# Nanobody variants against a RidA family protein

The target was a RidA family protein from Actinomycetes.

Target sequence: MLVIDNPSTVAAPAGAYSHVARVDVGTGTLLFLSGQIALDDDGALVGPGDMAAQATRVFELIGAILAAHGATLADVVNIRTFLTDMAQLPQYGQVRRRVFTGPPPTSTTVEVSRLFRDGALLEVEVVAAVAAS

Starting nanobody: QLQLVESGGGLVQPGGSLRLSCEASGSTFSTYVMAWYRQAPGKQRELVAWISSDGTTLYADSVKGRFTISRDNAKNTVYLQMNSLRPEDTAIYYCAAGDQRKRGSGFHWGKGTPVTVSS

All structures and binding outcomes here were predicted by computer, not measured.

## The CDR3 loop and binder position 50

The first round combined R103P/F107S in the binder's CDR3 (numbered sequentially along the chain). Arg103 had hydrogen-bonded to the backbone of target Ala74, Val76 and Pro103, while Phe107 lay against target Ala67, Gly70 and Thr72. Once the pair was introduced, predicted binding weakened. The variant could not be placed reliably on the target, and either swap may have been responsible.

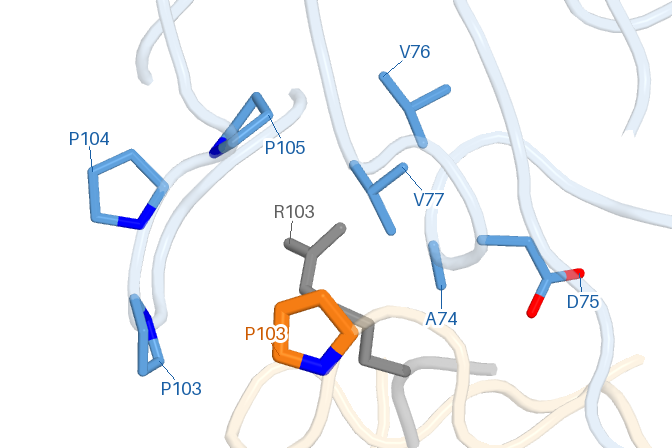
R103P is shown near target Ala74, Val76 and Pro103, with the old side chain gray, the new one orange and target residues blue. The close-ups each come from a single predicted structure, whose polar contacts are dashed; some don't hold up in repeat predictions, and the text doesn't count them.

T56H/R103W replaced the same arginine along with CDR2 Thr56, which grazed target Glu60. Predicted affinity fell sharply, and no dependable binding geometry emerged. A bulky ring may have been hard to accommodate at either site.

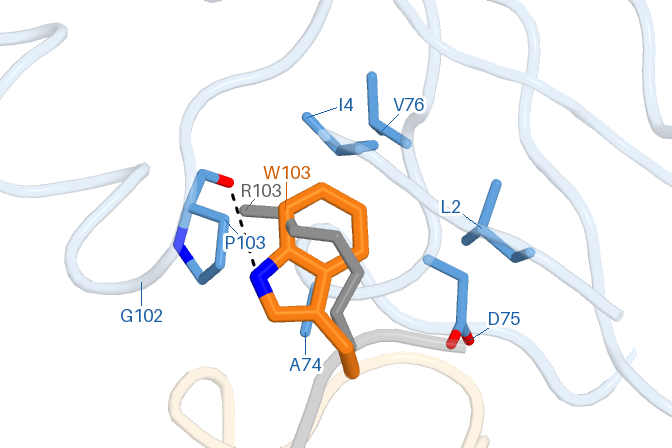
R103W is shown near target Ala74, Asp75 and Val76.

G104V altered a CDR3 glycine whose backbone hydrogen-bonded to target Asp75 and Ala131. In the predictions, this variant looked like a far worse binder than the starting design. Its placement was uncertain, perhaps because a branched side chain kept the loop from approaching closely.

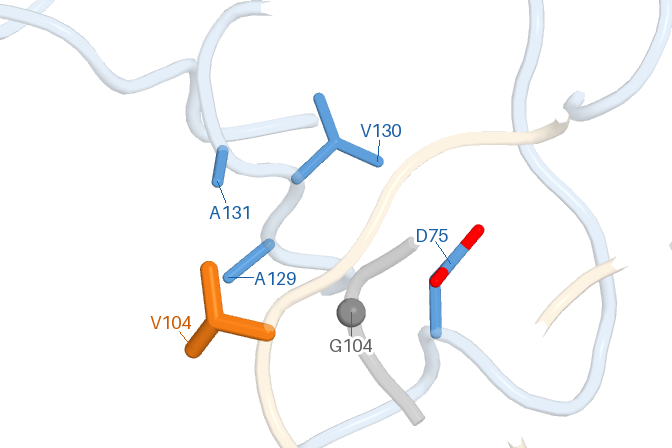
G104V is shown beside target Asp75 and Ala131.

W50V shortened CDR2 Trp50, which lightly touched target Glu60, Gly63 and Ala67. The binder with W50V was predicted to underperform the starting design. It had no well-defined position on the target, and valine may have been too short to cover this helix.

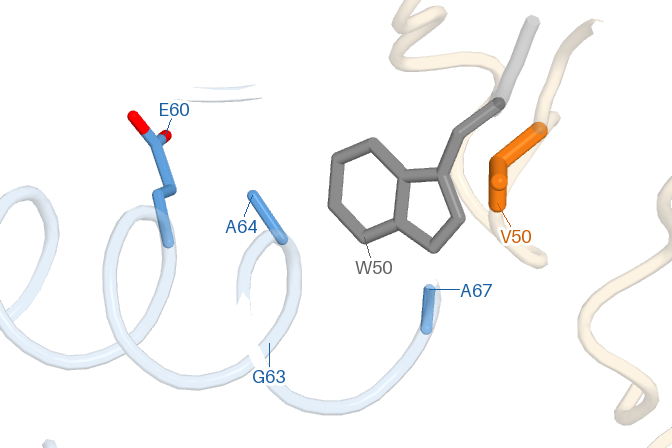
W50V is shown facing target Glu60, Gly63, Ala64 and Ala67.

G104R returned to the glycine bonded to target Asp75 and Ala131. Following this swap, the nanobody was expected to bind more weakly, so the starting design remained the best so far. No reliable complex was obtained. Together with valine, arginine suggested that this position needed glycine's small size or backbone freedom.

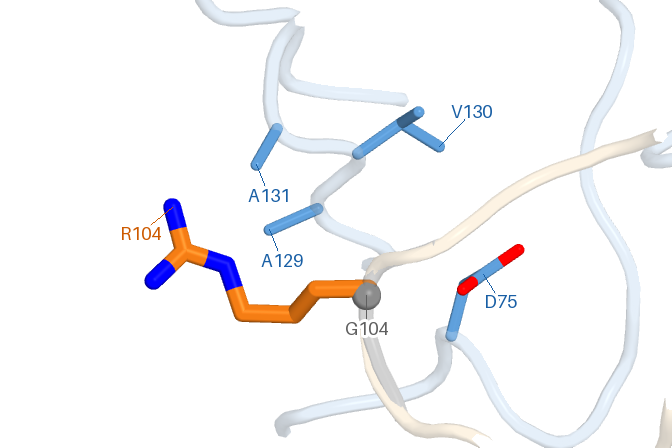
G104R is shown beside target Asp75, Val130 and Ala131.

## CDR2 and the target helix around Glu60

T57A changed CDR2 Thr57, which had no consistent contact with the target. Once it was introduced, the nanobody became a tighter predicted binder, and T57A was carried forward. Ala57 made no consistent contact either, but binder Trp50 now packed against target Glu60 and Ala64, and the backbone of binder Asp61 hydrogen-bonded to target Ser8. A backbone bond between binder Phe107 and target Gly70 was lost. The benefit was probably indirect, through a shift in how CDR2 sat.

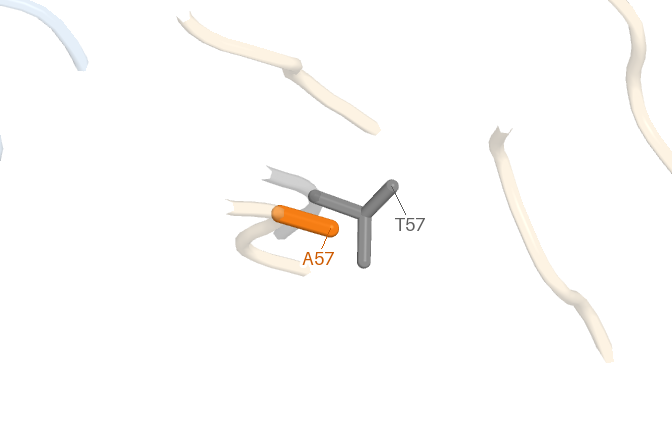
T57A is shown with no target residue close enough to draw.

The next round added T56K/K102Y to the T57A design. There, binder Thr56 packed against target Glu60 and hydrogen-bonded to it, while CDR3 Lys102 brushed target Ala74 and Asp75. Computed affinity went down. Lys56 still touched Glu60 but lacked the hydrogen bond and lay near the like charge of target Arg57, and binder Trp50 lost its packing on Glu60 and Ala64. Tyr102 remained peripheral, so the contacts pointed toward position 56, although neither swap was tested alone.

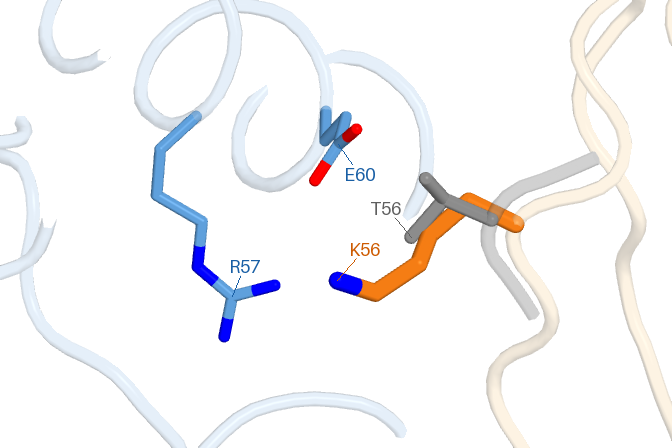
T56K is shown with target Arg57 and Glu60.

W50R/Q100I replaced Trp50, now resting on target Glu60, Gly63 and Ala64, and CDR3 Gln100, which skimmed the target around Ala74 and Thr101. The modelled variant looked like a worse binder than the best design so far. Arg50 packed on target Ala67 instead, and binder Thr56 lost its bond to Glu60, although binder Phe107 regained its backbone bond to Gly70. Ile100 made only light contact. Losing the broad tryptophan ring was a plausible but unisolated cause.

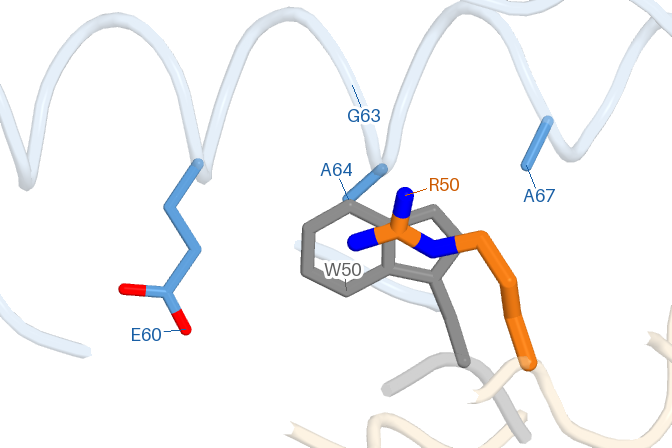
W50R is shown against target Glu60, Gly63, Ala64 and Ala67.

W50L changed only the tryptophan covering target Glu60, Gly63 and Ala64. The resulting binder was predicted to underperform the best design so far. Leu50 scarcely reached target Gly63 and Ala67, while binder Asp61 stopped packing on target Ser8 and bonded to its backbone instead. Hydrophobicity alone appeared insufficient, since glycine and alanine leave a flat helix face that suits a wide ring.

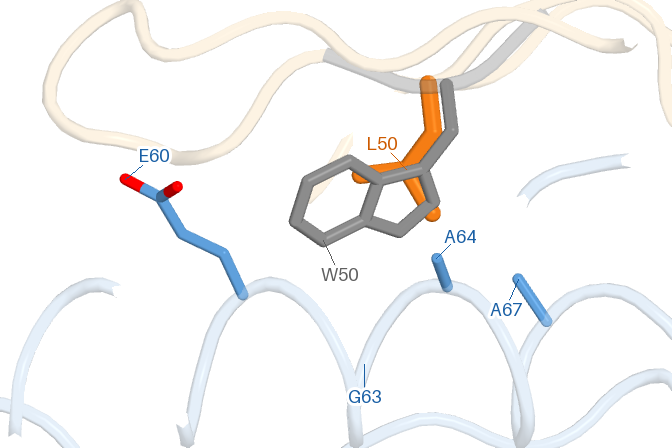
W50L is shown alongside target Glu60, Gly63, Ala64 and Ala67.

W50Q/R101S exchanged that helix-covering tryptophan together with CDR3 Arg101, which had only glancing contact with target Ala74 and Thr101. Following these swaps, the nanobody was expected to bind much more weakly. No trustworthy arrangement of the two proteins emerged. The result fitted the other replacements of Trp50, but R101S may have contributed.

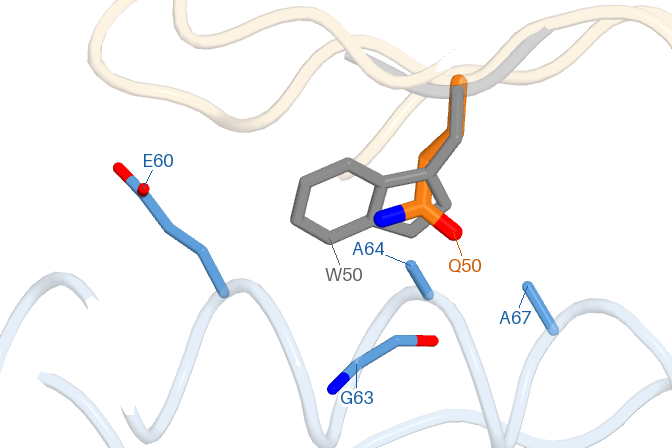
W50Q is shown near target Glu60, Gly63 and Ala64, with the variant overlaid on the earlier design's pose.

## The surface around target Asp75 and the interface rim

R103S, also made on the T57A design, removed the arginine that hydrogen-bonded to the backbone of target Val76 and Pro103. Once it was introduced, predicted binding tightened, and T57A/R103S became the best design so far. Ser103 only brushed target Ala74 and Asp75, so the contacts did not explain the gain. A compact polar residue may have let the loop settle more easily.

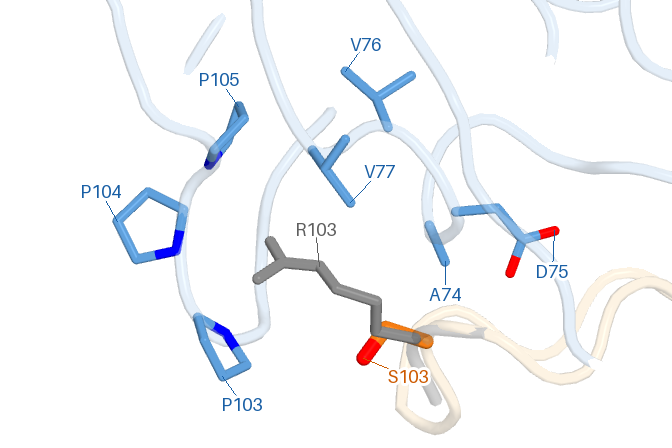
R103S is shown near target Ala74, Asp75, Val76 and Pro103.

F107G removed the CDR3 ring that lay across target Ala67, Gly70, Ala71 and Thr72. Predicted affinity dropped steeply, and the binder could no longer be positioned with confidence. Glycine probably left this patch of small residues uncovered and may also have loosened the loop.

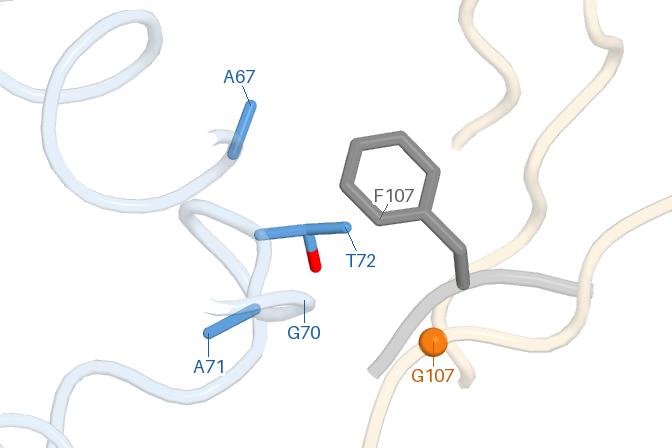
F107G is shown with target Ala67, Gly70, Ala71 and Thr72.

Y59E put an acidic residue in place of CDR2 Tyr59, which made marginal contact with target Ser8 and Thr9. The modelled variant looked like a much worse binder than the best design so far. Its binding geometry was unresolved, and those faint contacts did not account for so large a loss. Tyrosine may have supported the binder's own structure, or the new charge may have been poorly tolerated.

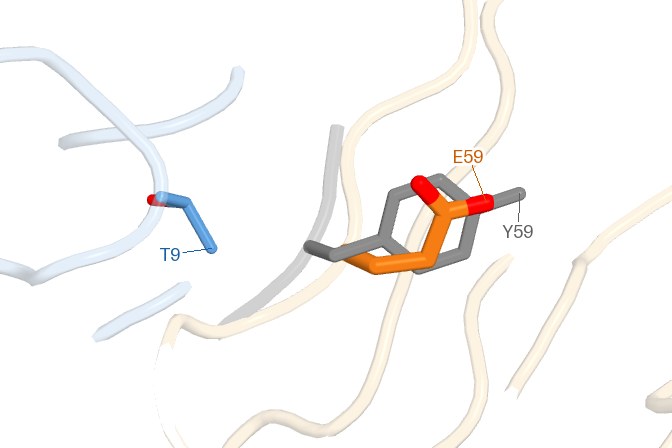
Y59E is shown near target Thr9, with the variant overlaid on the earlier design's pose.

Q100P/S103T changed two lightly engaged CDR3 residues: Gln100 skimmed target Ala74, Arg98, Thr101 and Gly102, and Ser103 brushed Ala74 and Asp75. The binder with this pair was predicted to outbind the best design so far, and both swaps were kept. Thr103 hydrogen-bonded to the backbone of target Ala74, while Pro100 touched the target only lightly. The new bond, stiffening of the loop by proline, or both could have helped.

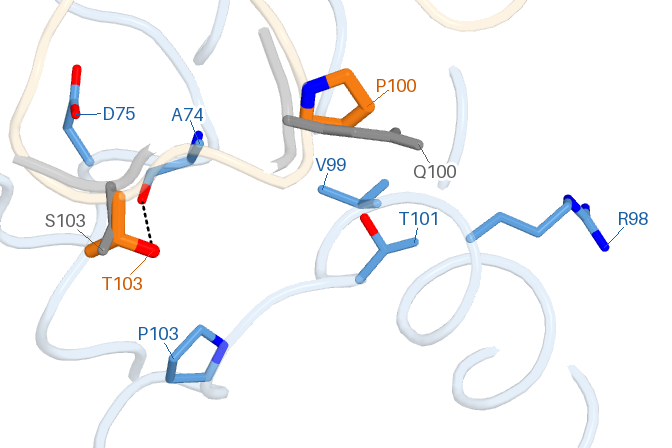
Q100P/S103T is shown with target Ala74, Asp75, Val99 and Thr101.

G106R added a long, charged side chain to a CDR3 glycine whose backbone hydrogen-bonded to target Asp75. Following this swap, the nanobody was expected to bind far more weakly, and the change was not kept. No convincing complex was predicted. Although arginine can pair with aspartate, its bulk probably disrupted the close approach of the backbone.

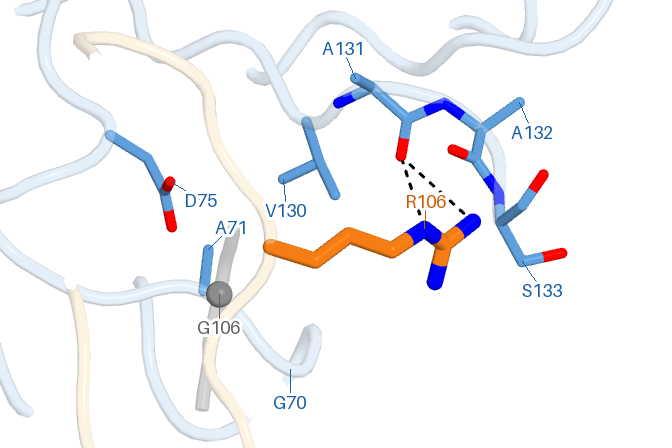
G106R is shown near target Gly70, Asp75 and Ala131.

## The whole interface

The best design overall carried T57A/Q100P/R103T relative to the start. It was predicted to bind far better than the starting nanobody, and its interface was modelled with moderate confidence.

Final nanobody: QLQLVESGGGLVQPGGSLRLSCEASGSTFSTYVMAWYRQAPGKQRELVAWISSDGTALYADSVKGRFTISRDNAKNTVYLQMNSLRPEDTAIYYCAAGDPRKTGSGFHWGKGTPVTVSS

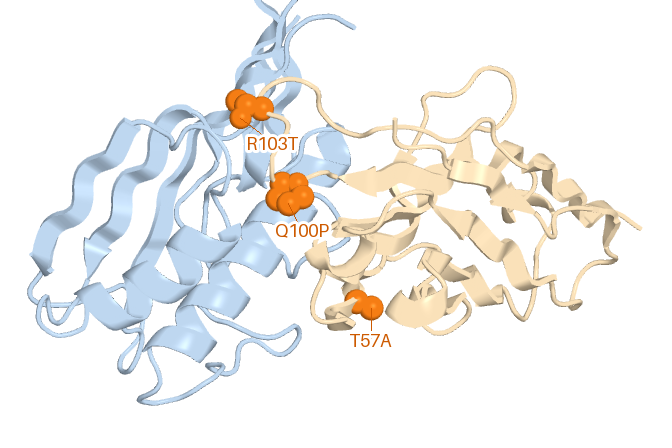
The final complex is shown with the target pale blue, the binder pale orange and side chains that differ from the start as orange spheres.

The predictions favored a binder that covered the target's small helix and loop residues with large hydrophobic side chains: Trp50 over Glu60, Gly63 and Ala64, and Phe107 over Ala67 and Gly70 to Thr72. Binder Leu47 and Leu58 extended this packing. Polar contacts joined binder Tyr37 to the backbone of target Ala67, Thr56 to Glu60, Asp61 to Ser8, and Lys64 to Asp41 through a salt bridge. Of these supporting residues, only Thr56 was varied.

In CDR3, the predictions favored glycine at 104 and 106, with the backbone of residues 104 to 106 bonding to target Asp75. They also favored a small polar residue at 103, best as threonine paired with Pro100, and in CDR2 they preferred Ala57 and Tyr59 despite little direct contact. They argued against bulk at either glycine, loss of the rings at 50 or 107, glutamate at 59 and, less certainly, a positive charge at 56 near target Arg57.